The target is the bacterial co-chaperonin GroES: MSKRTFKPLSNRVIVKPKEEEKITASGIVLPGSSNEKPTLGEVVAVGPGKANDAGDVIKLSVNVGDVVLHSKYGGTEVEVDGETLVILSEDDVLAVQQS

The starting binder was a nanobody (VHH) of 120 residues: EVQLVESGGGLVQPGGSLRLSCTTSTSLLSIDILGWYRQAPGKQRELVASINSKGVLNYADSMKGRFTISRDNARNTVFLEMNNLTTEDTAVYYCNAFINNPLGELEIYWGQGTQVTVSS

Computed backbone of the complex, before any changes:
């Protein structure tokens, strides 16, 4: 069918939400309200990186196919062809799931 | 342009099983995420299961233990094995693919869907 494409800029990533693997082990929620619970996302696209003060492009530490823990409200949700995706900056990515 | 063709839908009794197939027009190795979604009458399309190029699985909670996604790279086919079906599983099931193209753009493709009806 029809397609729409997006290319993340700078140090941004696009993730697909992963609804079933939420972090609930301790039950402790950090201050700042319910909007601070992190969620999991599957990385579907990675930007080219951000230049430092020396002009070197610093690539992101995540790759397409990684599962990341990210801030729930740190990104921008976008609907693409009936899919909900989240555009994050690298700063919104808290951890990469190792297994 | 990538084409996705679903098959294997049909009428099945409650408690029954069904296996869906989705054949792609390109190598599965070039696809970053393959997935199955479904849409029941009057409901939003929802994820059923997906598998990425690293083998990471993603199942909706209500499907865990009953549905299994798998793939056959040699045949460019992704499967959805559905067990212990109930009337709540009645829906159109869609195959889906996410591809990063050489320009760094994310492309999303959908199949036409295959109807699954669970009824006695």
């Amino acid at each position: 069918m029809s397609k729409r494409t997006f290319k993340p800029l700078s140090n941004r990533v696009i993730v697909k939400p992963k609804e079933e693997e939420k972090i609930t082990a301790s039950g402790i929620v950090l201050p700042g309200s319910s909007n601070e619970k992190p969620t999991l996302g599957e990385v579907v696209a990675v930007g080219p990186g951000k230049a430092n003060d020396a002009g070197d492009v610093i690539k992101l530490s995540v790759n397409v196919g990684d599962v990341v823990l990210h801030s729930k409200y740190g990104g921008t949700e976008v609907e693409v062809d009936g899919e909900t995706l989240v555009i994050l900056s690298e700063d919104d990515v808290l951890a990469v799931q190792q297994s | 342009e990538v084409q996705l063709v679903e098959s294997g839908g049909g009428l099945v009794q409650p408690g029954g099983s069904l296996r869906l197939s989705c054949t792609t027009s390109t190598s599965l190795l070039s696809i970053d995420i393959l997935g199955w979604y479904r849409q029941a009458p009057g409901k939003q399309r929802e994820l059923v299961a997906s598998i990425n190029s690293k083998g990471v699985l993603n199942y909706a909670d209500s499907m865990k233990g009953r549905f299994t996604i798998s793939r056959d790279n040699a045949r460019n086919t992704v499967f959805l094995e559905m067990n212990n079906l109930t009337t709540e599983d009645t829906a159109v099931y869609y195959c889906n693919a996410f591809i990063n193209n050489p320009l760094g753009e994310l492309e999303i493709y959908w199949g036409q869907g295959t109807q699954v009806t669970v009824s006695s």

The site lay mostly on the target's β-strands. In the starting model, the nanobody's CDR3 loop ran alongside target K3 to K7 and reached the hydrophobic residues V44, V80 and L85. CDR1 and CDR2 met a more polar area around target K18, E42 and D66, while the framework touched target K16 and E83.

Residues are numbered sequentially along each chain, without an antibody numbering scheme. All structures and effects on binding described here were computed rather than measured. Each step changed the best design so far, called the parent.

## Step 1: L57I

Binder L57, in CDR2, made a hydrogen bond to target K18 through its backbone. Swapping it for isoleucine was predicted to be deleterious, and the starting design remained the parent. The variant could not be placed reliably on the target. Isoleucine branches closer to the main chain than leucine, so it may have disturbed the local backbone shape.

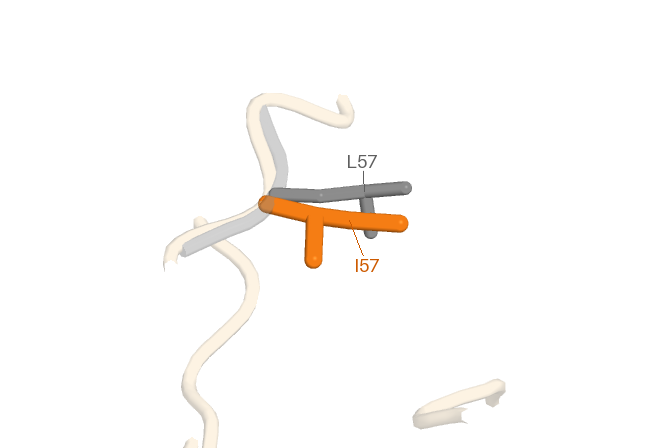
The L57I substitution, with the old side chain in gray and the new one in orange; target residues, blue in the close-ups, are too distant to appear here. The close-ups each come from a single predicted structure, whose polar contacts are dashed; some don't hold up in repeat predictions, and the text doesn't count them.

## Step 2: Y59L

Further along CDR2, Y59 only grazed target E20. Leucine was predicted to be neutral and was not kept. It brushed target E19 instead, while binder S50 gained a hydrogen bond to target K16 and binder N52 settled against target E42. Position 59 was probably too peripheral for this exchange to matter.

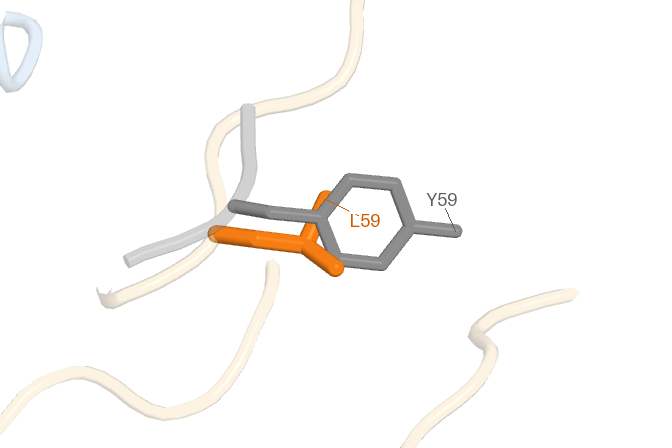
Y59L, with no target residue near enough to draw.

## Step 3: I108V

In CDR3, I108 rested against target V80. Shortening it to valine made predicted affinity fall sharply, and the substitution was discarded. No dependable binding pose emerged. Valine is just one carbon smaller, which suggests that this hydrophobic contact depended on a close fit.

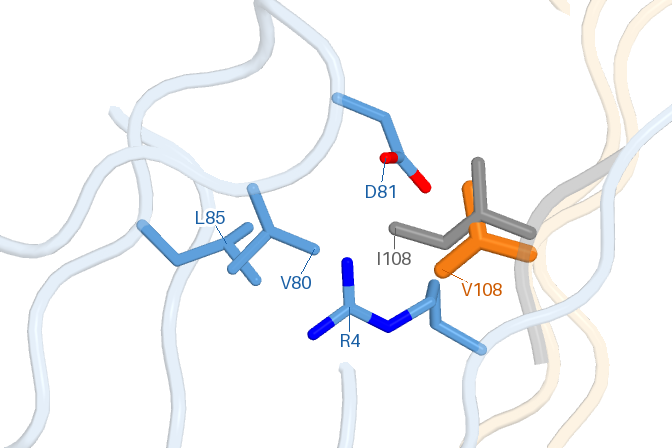
I108V beside target R4, V80, D81 and L85.

## Step 4: N58M

This step put methionine in place of CDR2 residue N58, which lay against target K18. The prediction was strongly deleterious, so asparagine stayed. The complex was too uncertain to read contacts from, but a longer, nonpolar side chain may be a poor match for this highly charged stretch of the target.

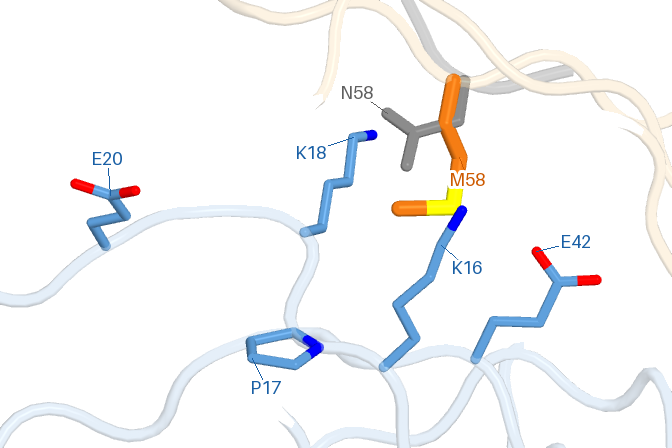
N58M with target K16, P17, K18, E20 and E42.

## Step 5: F98D

The ring of F98, in CDR3, touched target K16, V44, E83 and L85. With aspartate in its place, predicted affinity rose, and the F98D variant became the parent.

D98 gave up the ring's packing and sat near target E83, another negative charge, while binder Y37 lost its hydrogen bond to E83. In exchange, binder I33 met target K16, binder V56 met target K18, and binder N58 formed a hydrogen bond to the backbone of target P17. The local contacts do not explain the gain. Removing the ring may have let neighbouring loops settle better, with target K16 helping to accommodate the new charge.

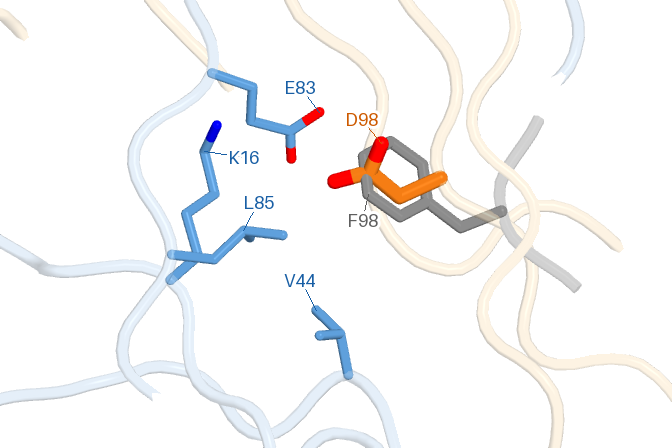
F98D among target K16, V44, E83 and L85.

## Step 6: E107K

Binder E107 lay along target K3 and formed a salt bridge with it. Reversing the charge with lysine caused a large drop in predicted affinity, and the parent was retained. The model offered no trustworthy arrangement of the two proteins. Most likely, an attraction to K3 had become a repulsion.

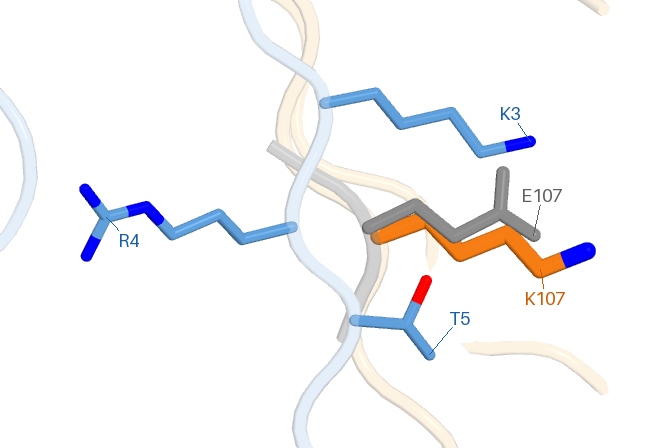
E107K next to target K3, R4 and T5.

## Step 7: D98T

Binder D98, close to the like charge of target E83, was changed to uncharged threonine. This was predicted to be strongly deleterious and was dropped. With the pose unresolved, the cause is uncertain, but a small side chain was evidently not sufficient at position 98. Aspartate's charge or shape probably mattered too.

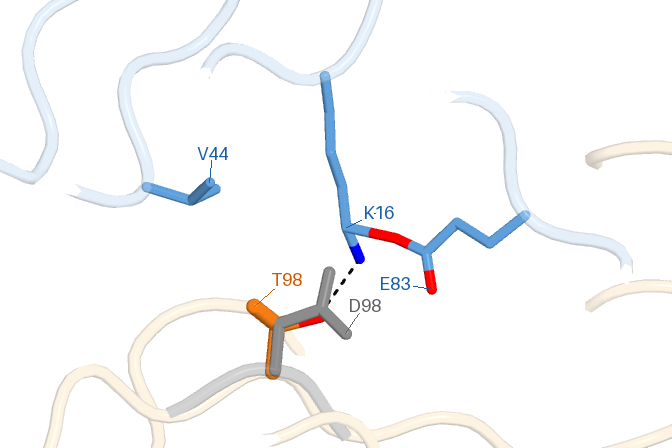
D98T with target K16, V44 and E83.

## Step 8: N96K

At the base of CDR3, N96 made only glancing contact with target E83. Predicted affinity fell steeply with lysine, leaving the parent unchanged. A lysine could in principle pair with E83, but there was no reliable structure to support that. The long side chain may have lacked room.

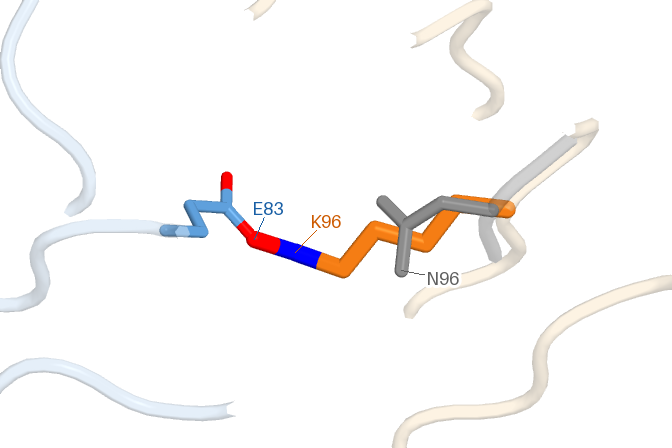
N96K and target E83.

## Step 9: I108N

In the parent, binder I108 touched target V80 and also made a backbone-to-backbone hydrogen bond with target R4. Asparagine was predicted to be highly deleterious and was rejected. The variant found no convincing position on the target. Asparagine is roughly similar in size but polar, and burying its amide against valine would probably be costly.

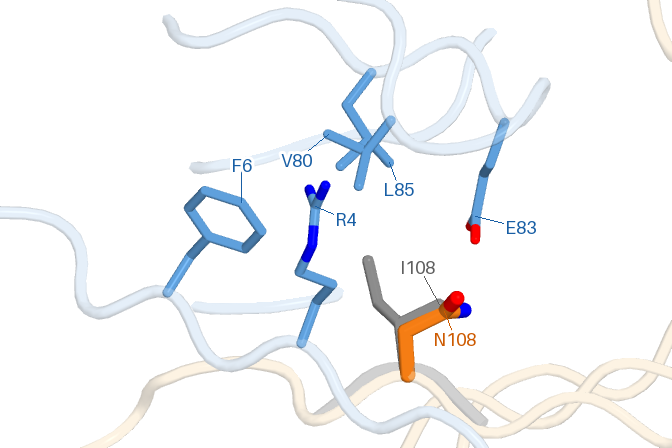
I108N overlaid on the parent's pose, with target R4, F6, V80, E83 and L85.

## Step 10: I108Y

The same isoleucine, with its contacts to target R4 and V80, was next replaced by tyrosine. Predicted affinity fell a long way, so I108 stayed. New contacts could not be assigned with confidence. The ring may have been too bulky, which together with the valine and asparagine results points to a need for both hydrophobicity and a particular shape.

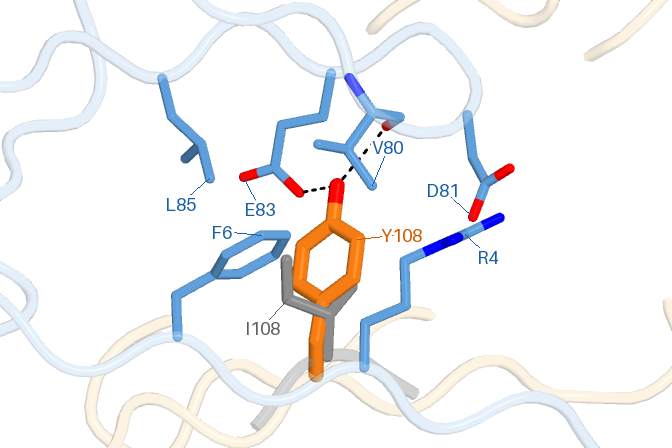
I108Y amid target residues including R4, F6, V80 and L85.

## Step 11: K54R

K54, in CDR2, leaned on target G65 and formed a salt bridge with target D66. Arginine left predicted affinity essentially unchanged and was not carried forward. It reproduced both contacts, suggesting that either long, positive side chain could do the job.

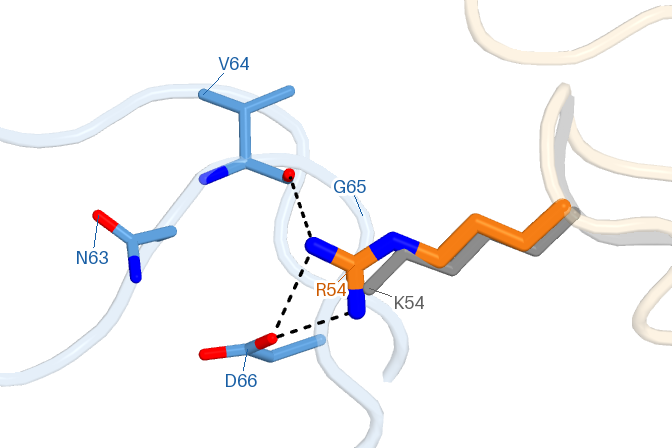
K54R near target N63, V64, G65 and D66.

## Step 12: E107G

Glycine removed the side chain of binder E107, the salt-bridge partner of target K3. The predicted effect was severely deleterious, and glutamate was retained. The binding geometry became uncertain. Since both lysine and glycine fared badly, losing the charge pair is a plausible shared cause, and glycine may also have loosened the CDR3 backbone.

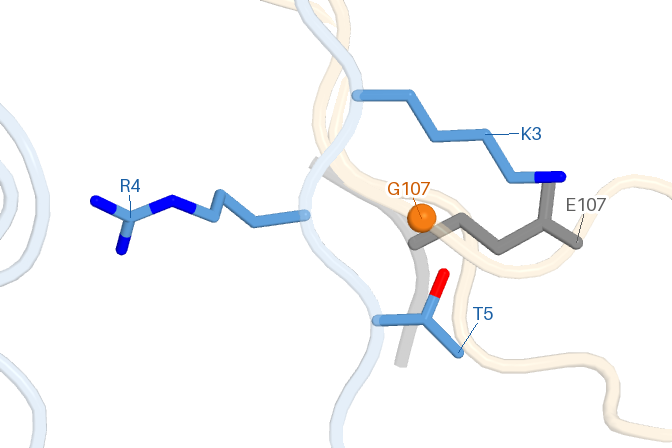
E107G overlaid on the parent's pose, beside target K3, R4 and T5.

## Step 13: L103K

In the middle of CDR3, L103 now only skimmed target K7. Lysine was predicted to be beneficial, making F98D+L103K the new parent. K103 had the same marginal contact with K7, so the contacts do not account for the improvement. One possibility is that a charged residue suited an exposed loop position better than leucine did.

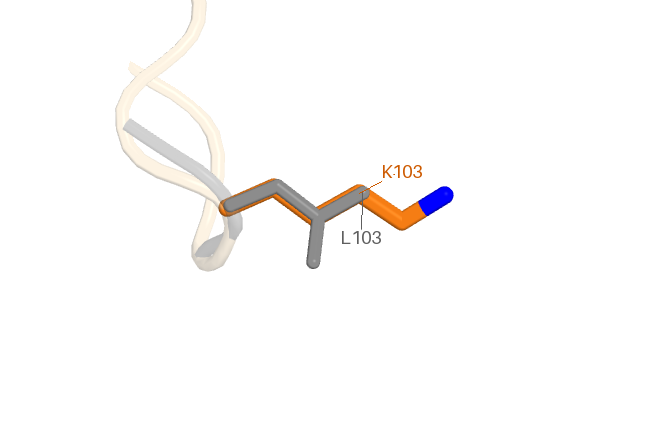
L103K, with no target residue within drawing range.

## Step 14: Y109G

Binder Y109 lay against target K3. Cutting it back to glycine was predicted to be neutral, and the parent kept its tyrosine.

G109 had no consistent contact with the target. The binder also lost the Y37 packing against target E83, the E107 salt bridge to target K3 and the I108 backbone bond to target R4. It gained hydrogen bonds from N96 to target E83 and from E105 to target T5, plus a salt bridge from D98 to target K16. These changes may have roughly cancelled.

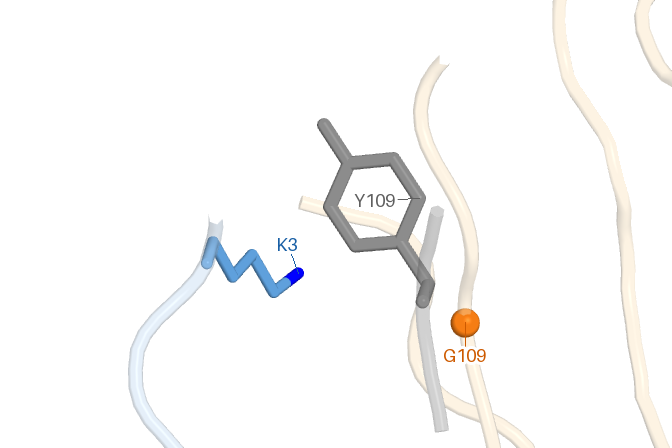
Y109G and target K3.

## Step 15: D98Y

Tyrosine replaced binder D98, whose charge still sat near target E83. Predicted affinity fell heavily, and aspartate remained.

Y98 recovered the original phenylalanine's contacts with target K16, V44, E83 and L85, and hydrogen-bonded to E83. Binder Y37 also bonded to E83, and binder N52 to the backbone of target G65. However, binder I33, N58 and N100 lost contacts with target K16, P17 and V64, respectively. The I33 and N58 contacts had arrived with F98D, supporting the idea that a ring here packed well locally at the expense of the wider fit.

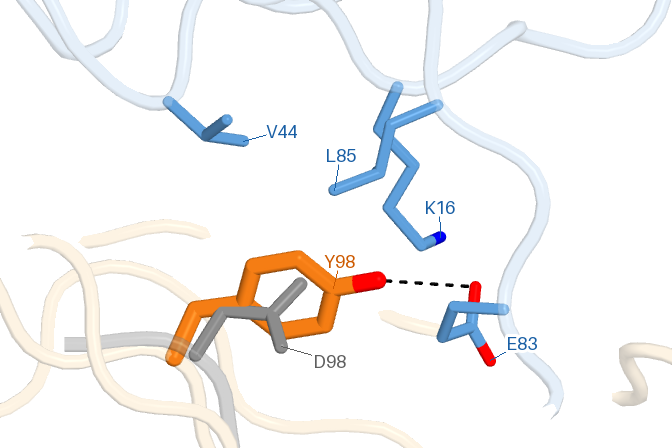
D98Y among target K16, V44, E83 and L85.

## Step 16: L106W

Binder L106 paired its backbone with that of target F6 and nestled its side chain against target I14, V44 and L85. Tryptophan was predicted to be very deleterious and was not adopted. It yielded no credible pose. Although also hydrophobic, it was probably too large to fit without displacing the paired backbone.

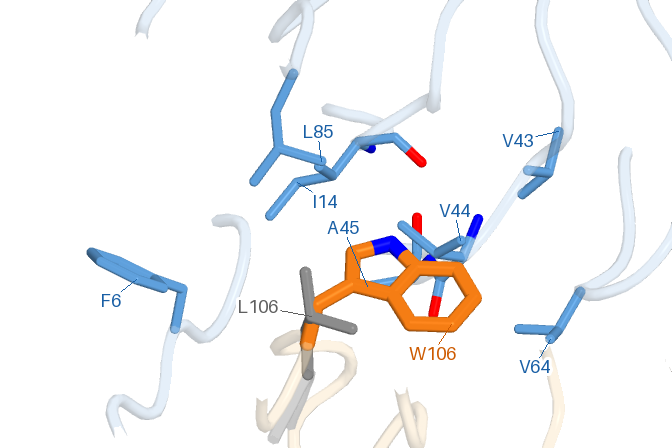
L106W overlaid on the parent's pose, with target residues including F6, I14, V44 and L85.

## Step 17: I108D

In this parent, binder I108 touched target F6 as well as V80 and kept its backbone bond to R4. Aspartate brought a large fall in predicted affinity and was set aside. The complex was again poorly defined. A charge among these nonpolar side chains would be expected to shed its surrounding water for little in return.

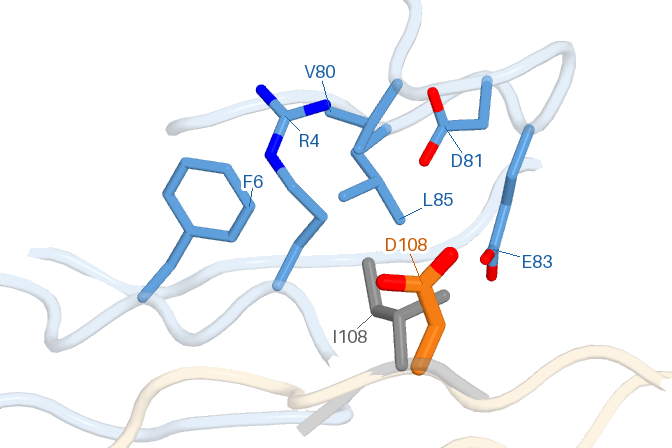
I108D overlaid on the parent's pose, with target residues including R4, F6, V80 and E83.

## Step 18: N58D

Binder N58 hydrogen-bonded to the backbone of target P17 and E19 and rested against K18. Changing it to aspartate was predicted to be beneficial, and the substitution was kept.

D58 showed none of those contacts and instead lay near the like charge of target E19, which leaves the gain unexplained. Unlike methionine, aspartate preserves asparagine's compact, polar shape, and it may have felt a longer-range attraction to target K16 and K18.

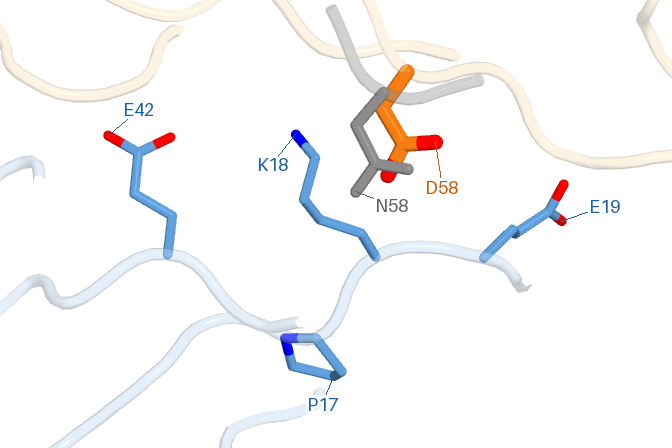
N58D beside target P17, K18, E19 and E42.

## The final design and what GroES wants

The best design was N58D+F98D+L103K, with a confidently modelled interface and a predicted affinity far better than the start: EVQLVESGGGLVQPGGSLRLSCTTSTSLLSIDILGWYRQAPGKQRELVASINSKGVLDYADSMKGRFTISRDNARNTVFLEMNNLTTEDTAVYYCNADINNPKGELEIYWGQGTQVTVSS

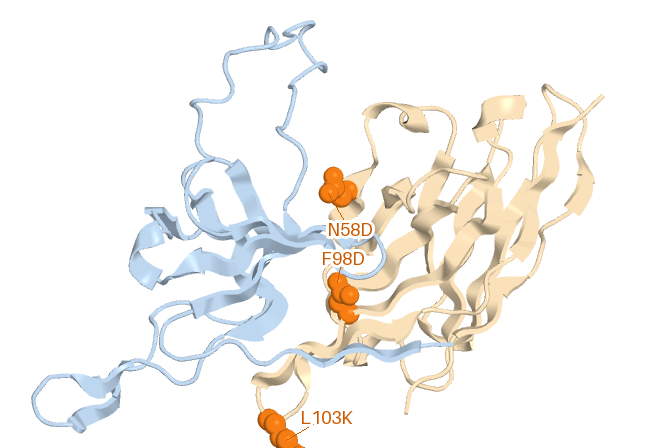
The final complex, with the target in pale blue, the binder in pale orange and side chains that differ from the start as orange spheres.

The predictions favor a binder whose backbone pairs with the target's N-terminal strand. In the final model, binder L106, I108 and W110 hydrogen-bonded to the main chain of target F6, R4 and S2, respectively. Along this stretch, the favored side chains were leucine at 106 against target I14 and V44, glutamate at 107 opposite target K3, and isoleucine at 108 against target F6 and V80. Binder I33, Y37, N52 and N100 extended the interface over target K16, E42, V44 and E83, although those positions were never varied.

Around this core, the predictions favor aspartate at binder positions 58 and 98, despite nearby acidic residues, and lysine over leucine at 103. Direct contacts explain these preferences poorly. Positions 54, 59 and 109 each tolerated the one substitution tried.

The predictions argue against changing the size or polarity of binder I108, enlarging L106, removing the acid at 107, or putting an aromatic ring or threonine at 98. Isoleucine at 57, methionine at 58 and lysine at 96 were also disfavored. As position 98 showed, a side chain that touches more of this target can still lower predicted affinity, so each substitution is best judged across the whole interface.